Scientist: The surface this minibinder covers is mostly helical, a stretch of nonpolar side chains with a few lysines and an arginine among them. It belongs to an SCP2 domain-containing protein from Rhodobacterales, and the 65-residue binder meets it with two helices.

Target sequence: MPLTHIAEKIERGLTKVPFEESLKLDCGEDGVIVLQDGMLSRDDVDTDCTIAMSHANLEKLMKGDLNPMTAFMMGKIKVSGDVSIAMRLGQLLKG

Starting binder: PSMRTVKVLAIAVVIAPIRVIIAFDDLDQAGGGERRRARRRLRRLRRELDRAVDRFDRGMREYAA

Co-folded model of the target and the binder:
């Protein structure tokens, strides 16, 4: 699944959930997905929190085929910035 | 918990809501016979999101303590 396709799915879902903090999923040469000011952007800007991983590993995480703990411990995912921002997205979608 | 543990919990709490968003889109796109499976998956992923949020919130409180 192309990164653009993942971004389109997220964007459609976000129209129902305002998220005003900033978070970046950084897939390197394949591009970025930035959630900022309630909108999704592909512009590589600085954000409060950045989660970096390959596009392939992002796909695996979305499918449930890769354990986040395993991926982090193997150095496949890097986390920087204010991690507390990530929880706000989770809380907004908590049913 | 260590900062390493908190970072792992943070990854989970970023991934879980994204999977829920995608599952919402999948359910919205699902036709006839696929909707029951899509609804079950969405329900499961929402529960996983709730657990991820609770674990992260607890881990952050304990780390900061």
């Amino acid at each position: 699944m192309p990164l653009t396709h993942i971004a389109e799915k997220i964007e459609r879902g976000l129209t129902k959930v305002p998220f005003e903090e900033s978070l970046k999923l950084d897939c390197g040469e394949d591009g970025v997905i930035v959630l900022q000011d309630g909108m999704l952007s592909r512009d590589d800007v600085d954000t409060d929190c950045t989660i970096a991983m390959s596009h392939a590993n992002l796909e695996k995480l979305m499918k449930g085929d890769l354990n986040p703990m395993t991926a982090f411990m193997m150095g496949k995912i890097k986390v920087s910035g204010d991690v507390s921002i990530a929880m706000r997205l989770g809380q907004l979608l908590k049913g | 918990p260590s900062m390493r543990t908190v970072k792992v919990l943070a990854i989970a709490v970023v991934i879980a809501p994204i999977r829920v968003i995608i599952a919402f889109d999948d359910l919205d796109q699902a036709g006839g016979g696929e909707r029951r499976r899509a609804r079950r998956r969405l329900r499961r992923l929402r529960r996983e999101l709730d657990r991820a949020v609770d674990r992260f919130d607890r881990g952050m409180r304990e780390y900061a303590a």

How should I read the comparisons?

Colleague: Every structure and binding effect we discuss is a computed prediction, and none is a laboratory measurement. Each round makes one mutation in the reference, meaning the best design so far, and is judged against it.

Scientist: Then take R46K, in the binder's second helix. The arginine only grazes the target's L93, K94 and G95. What does lysine do?

Colleague: Computed binding stays about level. K46 has no lasting contact with the target, which suggests that the arginine's light touch contributes little. The starting design remains the reference.

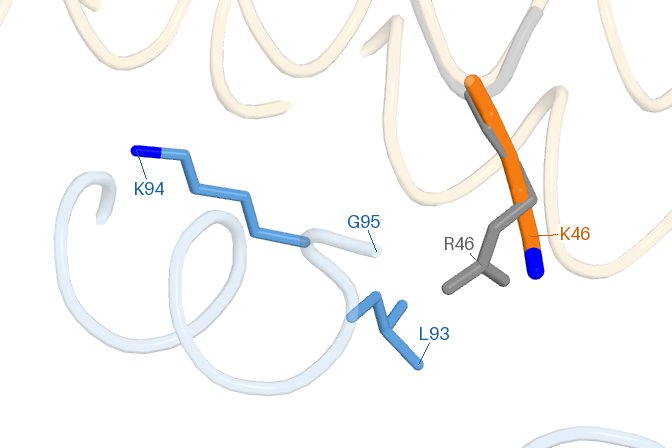
Binder mutation R46K beside target L93, K94 and G95, with the old side chain gray, the new one orange and target residues blue. These views use one predicted model apiece and draw its polar contacts as dashes; the text counts only contacts that most of the models share.

Scientist: In the first helix, binder R4 lies against the target's F72 and M73. What happens with R4Y?

Colleague: It is predicted to leave binding much as it is, and is not kept. Tyrosine meets the same two residues, so its ring apparently offers no more than arginine's long stem.

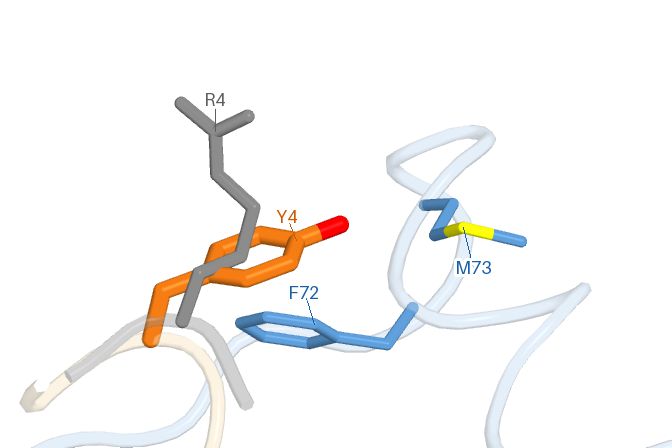
R4Y on the binder, next to target F72 and M73.

Scientist: One turn along, binder V8 touches target M69 and F72. How does V8N fare?

Colleague: There is no real change in computed binding, so valine stays. Asparagine keeps both neighbors, while binder I15 picks up target P68 and binder I21 picks up target L14. The position seems able to accept a small polar group.

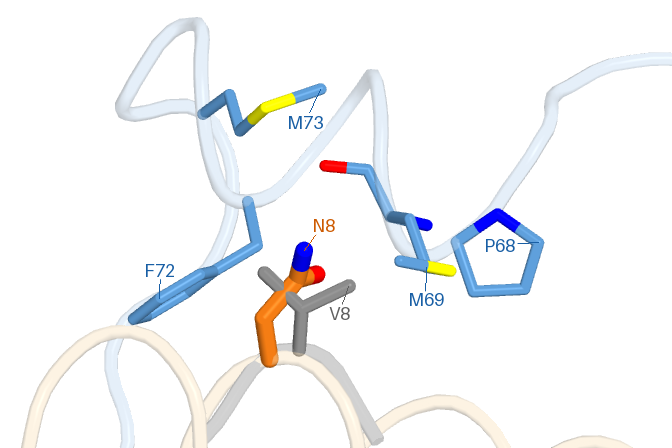
V8N with the target's P68, M69, F72 and M73.

Scientist: Binder I18, also in the first helix, sits against target I10, L25 and M62. What about I18D?

Colleague: Computed binding goes down sharply, and the mutation is dropped. The variant cannot be placed on the target with confidence, so its contacts are unknown. The likely trouble is that aspartate would have to shed water to enter a nonpolar pocket, where those three residues offer nothing to balance its charge.

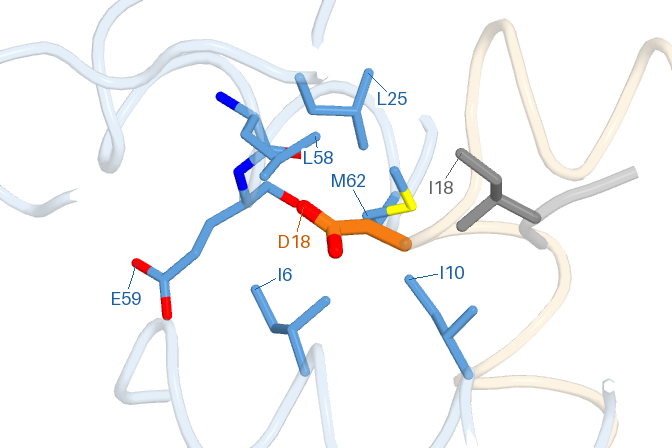
The I18D variant laid onto the reference pose, among target I6, I10, L25, L58, E59 and M62.

Scientist: Back at binder R4, beside target F72 and M73, what does R4M give?

Colleague: About the same computed binding, so the reference stands. Methionine touches both residues and suits them chemically, but removing the charge brings no evident benefit.

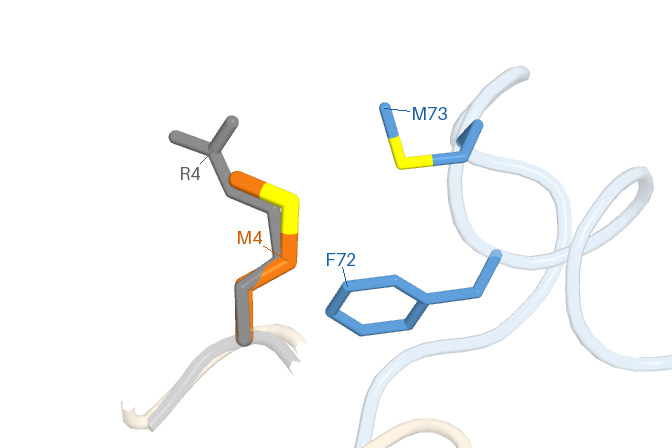
R4M alongside F72 and M73 of the target.

Scientist: K7E reverses a charge in the first helix, where the lysine rests on target F72 and V79. Does that matter?

Colleague: Binding is predicted to hold steady, and lysine is retained. Glutamate keeps the contact with target F72 and loses V79. Neither that lost contact nor the positive charge appears essential.

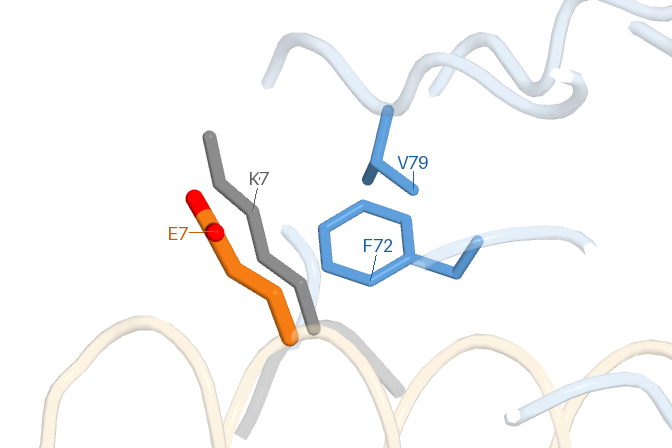
K7E near target residues F72 and V79.

Scientist: R4E also reverses a charge, this time on the arginine that lies over target F72 and M73. What follows?

Colleague: Computed binding hardly moves, and the mutation is set aside. Glutamate reaches only target F72, so contact with M73 from this position looks dispensable.

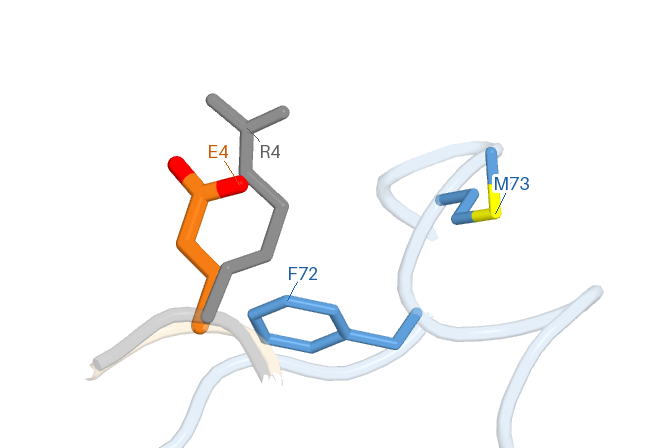
R4E shown with the target's F72 and M73.

Scientist: Binder M60, in the second helix, has no consistent partner on the target. What is predicted for M60R?

Colleague: Essentially unchanged binding, so methionine stays. The arginine just brushes target M87, probably too lightly to count.

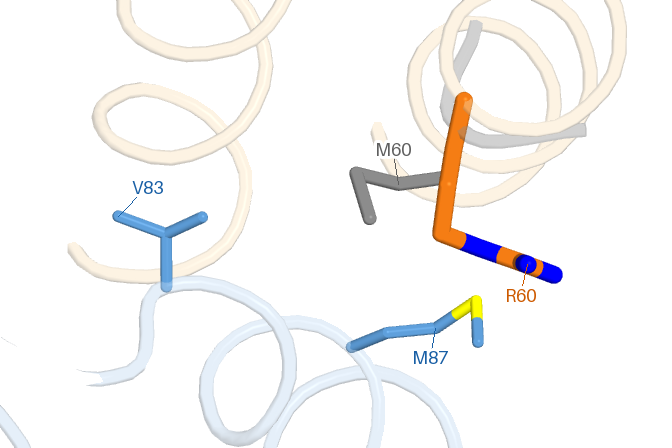
M60R with target V83 and M87.

Scientist: R4T puts a short, branched side chain where arginine meets target F72 and M73. How does that round go?

Colleague: It leaves computed binding about even, and the reference is unchanged. Threonine touches target F72 alone. With aromatic, nonpolar, acidic and small polar replacements all performing like arginine, binder position 4 seems to demand little.

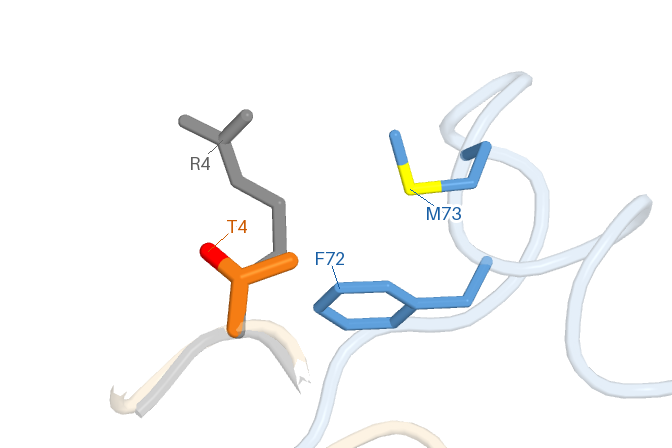
R4T beside target F72 and M73.

Scientist: In the first helix, binder R19 leans on target M62 and hydrogen-bonds to its backbone. What does R19W do?

Colleague: It is predicted to weaken binding and is not carried forward. Tryptophan touches target M62 and P68, and hydrogen-bonds to the backbone of L61 instead. Contacts shift along the helix: binder V13, I15 and P17 gain target L89, I51 and F19, respectively, while binder A10, P17 and I21 lose target V83, G90 and L93. The bulky ring may nudge the whole helix into a poorer fit.

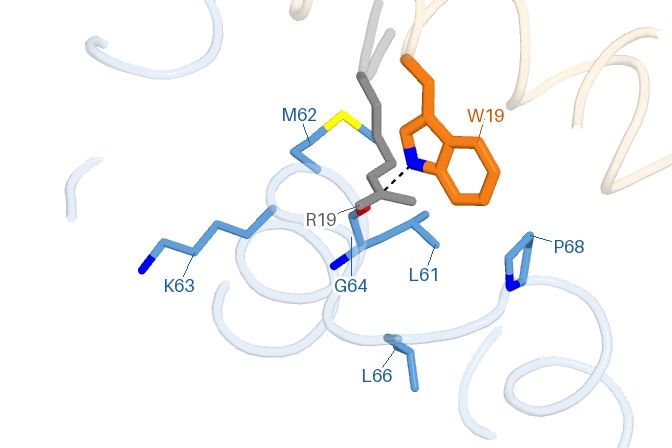
R19W amid target L61, M62, K63, G64, L66 and P68.

Scientist: Binder D50, in the second helix, lies against target K94. What if D50N removes its charge?

Colleague: Computed binding is much the same, and aspartate remains. Asparagine is similar in size and still touches that lysine, so the contact does not seem to rely on opposite charges.

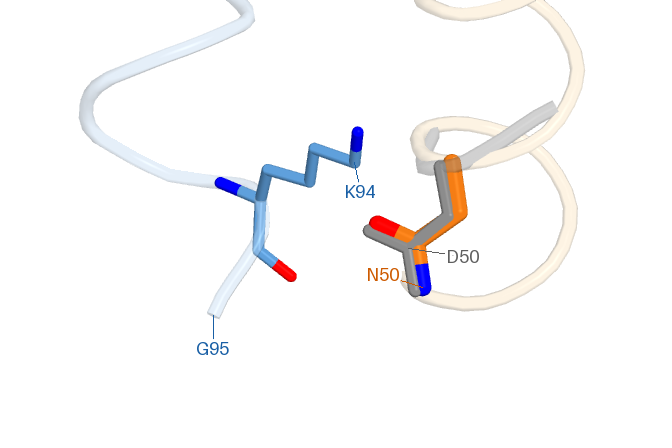
D50N next to the target's K94 and G95.

Scientist: Binder P17 sits within the first helix, touching target L89, G90 and L93. What comes of P17A?

Colleague: Computed binding goes up by a large margin, and this becomes the reference. Alanine touches only target L89. Elsewhere, binder F56 gains target A86, and binder D54 loses its salt bridge to target K94. Those contacts don't explain the gain, but the backbone might. Proline lacks the amide hydrogen needed for a helical hydrogen bond and tends to bend a helix, whereas alanine favors a regular one. That could seat the neighboring nonpolar side chains better.

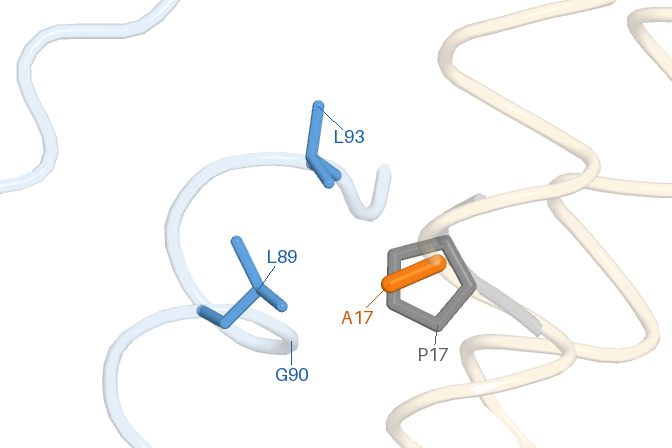
P17A against target L89, G90 and L93.

Scientist: With A17 in place, consider D57Y in the second helix. The aspartate contacts target M87. What does tyrosine do?

Colleague: It makes no appreciable difference to computed binding and is not adopted. Tyrosine meets the same methionine. Aromatic rings often pair well with methionine, but this one finds no additional partner.

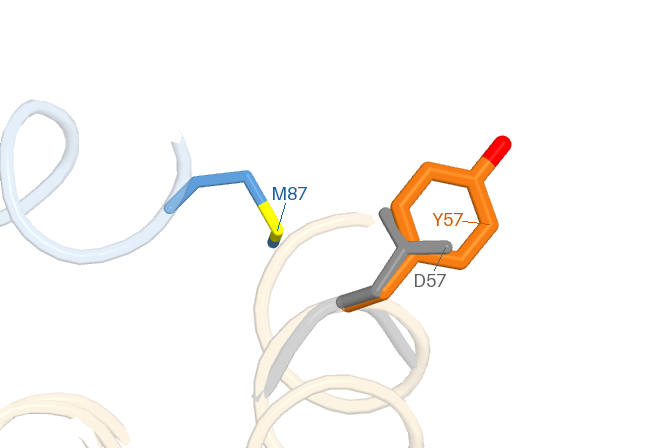
D57Y and the target's M87.

Scientist: On the same helix, binder V53 now rests on target G90. How about V53S?

Colleague: Predicted binding is comparable, so valine is kept. Serine only skims that glycine. Binder F24, D28 and R46 gain target V17, K16 and G95, respectively, while binder V14, L49 and D57 lose target L23, K94 and M87. The gains and losses may roughly cancel.

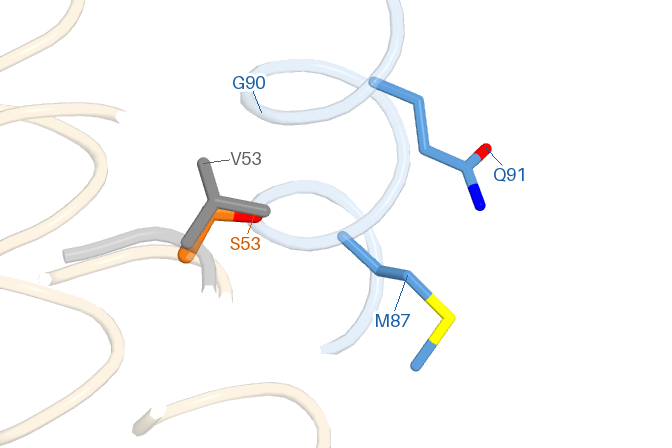
V53S near target M87, G90 and Q91.

Scientist: In this reference, binder K7 touches target F72 and V79 and hydrogen-bonds to the V79 backbone. What is the effect of K7F?

Colleague: Computed binding neither rises nor falls to speak of, and lysine stays. Phenylalanine contacts target F72, V79 and V83, but its ring cannot make the hydrogen bond. Since glutamate was also tolerated earlier, the position is probably just permissive.

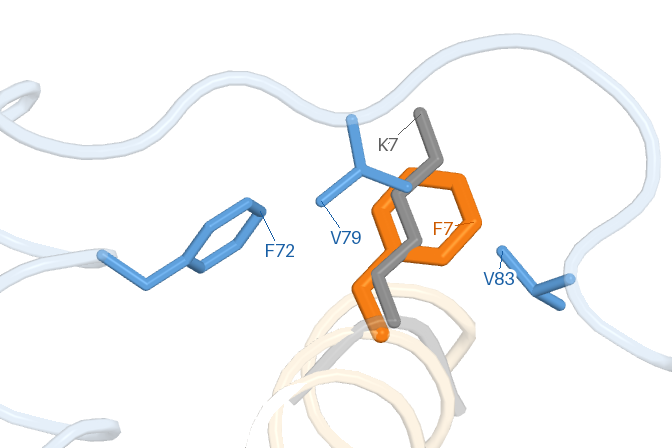
K7F with target F72, V79 and V83.

Scientist: Near the start of the first helix, binder M3 makes no stable contact with the target. And M3E?

Colleague: Binding is predicted to stay about where it is, so the reference holds. Glutamate finds no steady partner either. Binder K7 loses its hydrogen bond to the backbone of target V79, another hint that this bond matters little.

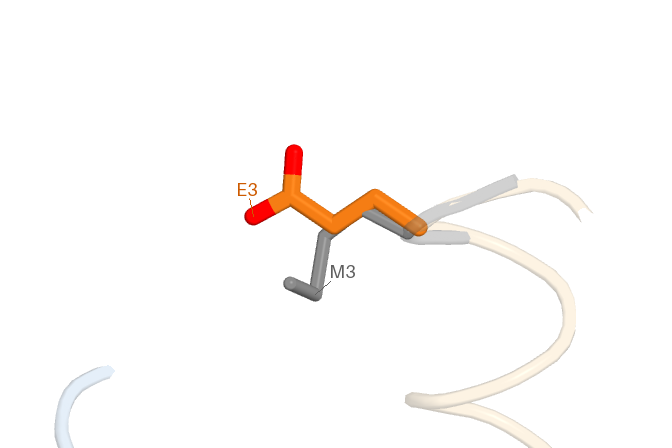
M3E on the binder, with no target residue close enough to draw.

Scientist: Binder I21, in the first helix, nestles against target I10, G13, L14 and L93. Where does I21N lead?

Colleague: Computed binding goes down, so isoleucine is retained. Asparagine keeps target I10 and G13 but loses both leucines. Binder A10, I18 and I22 also lose target V83, L25 and I10, respectively, although the second helix gains contacts with target V83, S84 and M87. A polar amide is probably a poor substitute for hydrocarbon in such an oily patch.

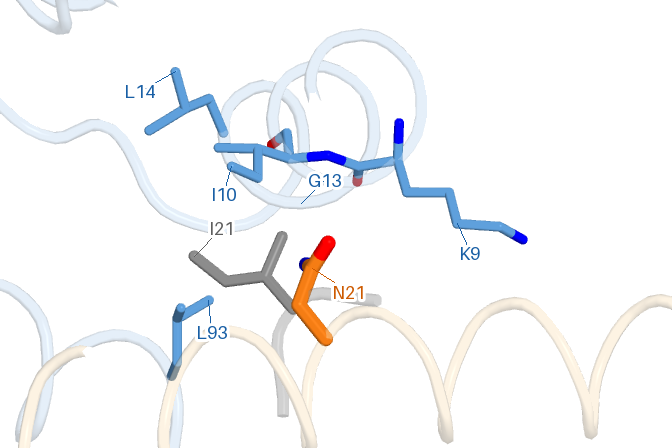
I21N among target K9, I10, G13, L14 and L93.

Scientist: A turn further on, binder D25 lies against target K9 and R12 and forms salt bridges with both. What does D25T do?

Colleague: Little changes in computed binding, and the mutation is not taken up. Threonine gives up the salt bridges but still touches both residues, and it hydrogen-bonds to the backbone of target K9 and G13. Binder V53 and F56 gain target M87 and S84, while binder A10 loses target V83. The new hydrogen bonds may make up for the lost charge pairing.

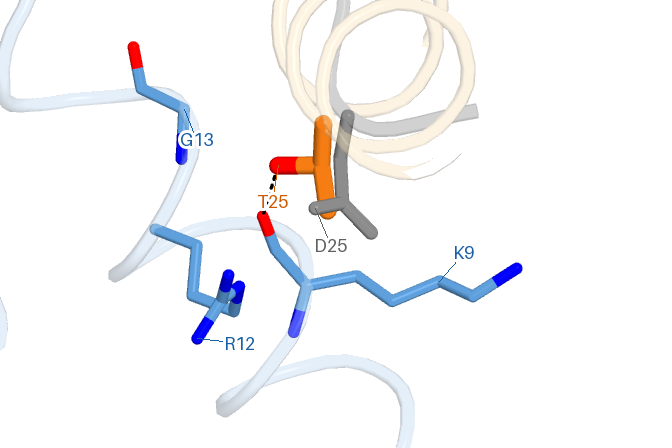
D25T beside the target's K9, R12 and G13.

Scientist: V8M returns to the first-helix valine that touches target M69 and F72. How does it compare?

Colleague: It is predicted to strengthen binding and becomes the reference. Methionine keeps both contacts and extends to target M73. Binder A12 gains target M69 and binder I15 gains target P68, while binder K7 loses its hydrogen bond to target V79 and binder V14 loses target L23. A longer, flexible nonpolar chain probably fills this methionine-rich patch better. That fits the neutral result for asparagine, which did not reach target M73, though that variant still had proline at binder position 17.

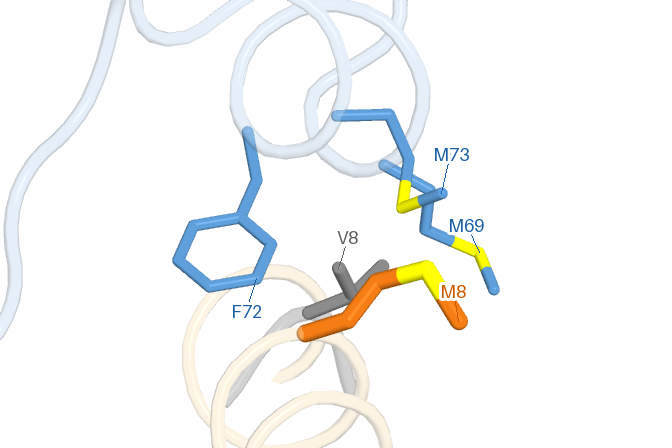
V8M with target M69, F72 and M73.

Scientist: Which design is best overall?

Colleague: The one carrying P17A and V8M. Its computed binding is far above that of the starting design, and its interface is predicted with confidence.

Final binder: PSMRTVKMLAIAVVIAAIRVIIAFDDLDQAGGGERRRARRRLRRLRRELDRAVDRFDRGMREYAA

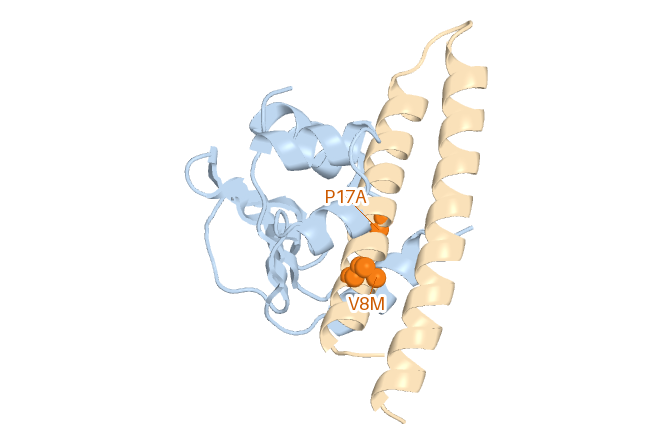
The final complex, with the target pale blue, the binder pale orange and the side chains from P17A and V8M as orange spheres.

Scientist: So what does this target want from a binder?

Colleague: The predictions favor a first helix with a continuous nonpolar face. That means alanine over proline at binder position 17, facing target L89, and a long nonpolar side chain such as methionine at position 8, spanning target M69, F72 and M73. They favor keeping isoleucine at binder positions 18 and 21, around target I10, and arginine over tryptophan at 19, by target M62.

Binder I11, V14, I15 and I22 complete that face, with L49 and F56 contributing from the second helix, though none of these is varied here. Binder D25 and D26 pair with the target's basic residues, and threonine serves about as well at 25. Binder positions 3, 4, 7, 46, 50, 53, 57 and 60 accept the replacements tried, with no clear benefit. What the predictions disfavor in the binder is proline at 17, a negative charge at 18, a bulky ring at 19 and a polar amide at 21.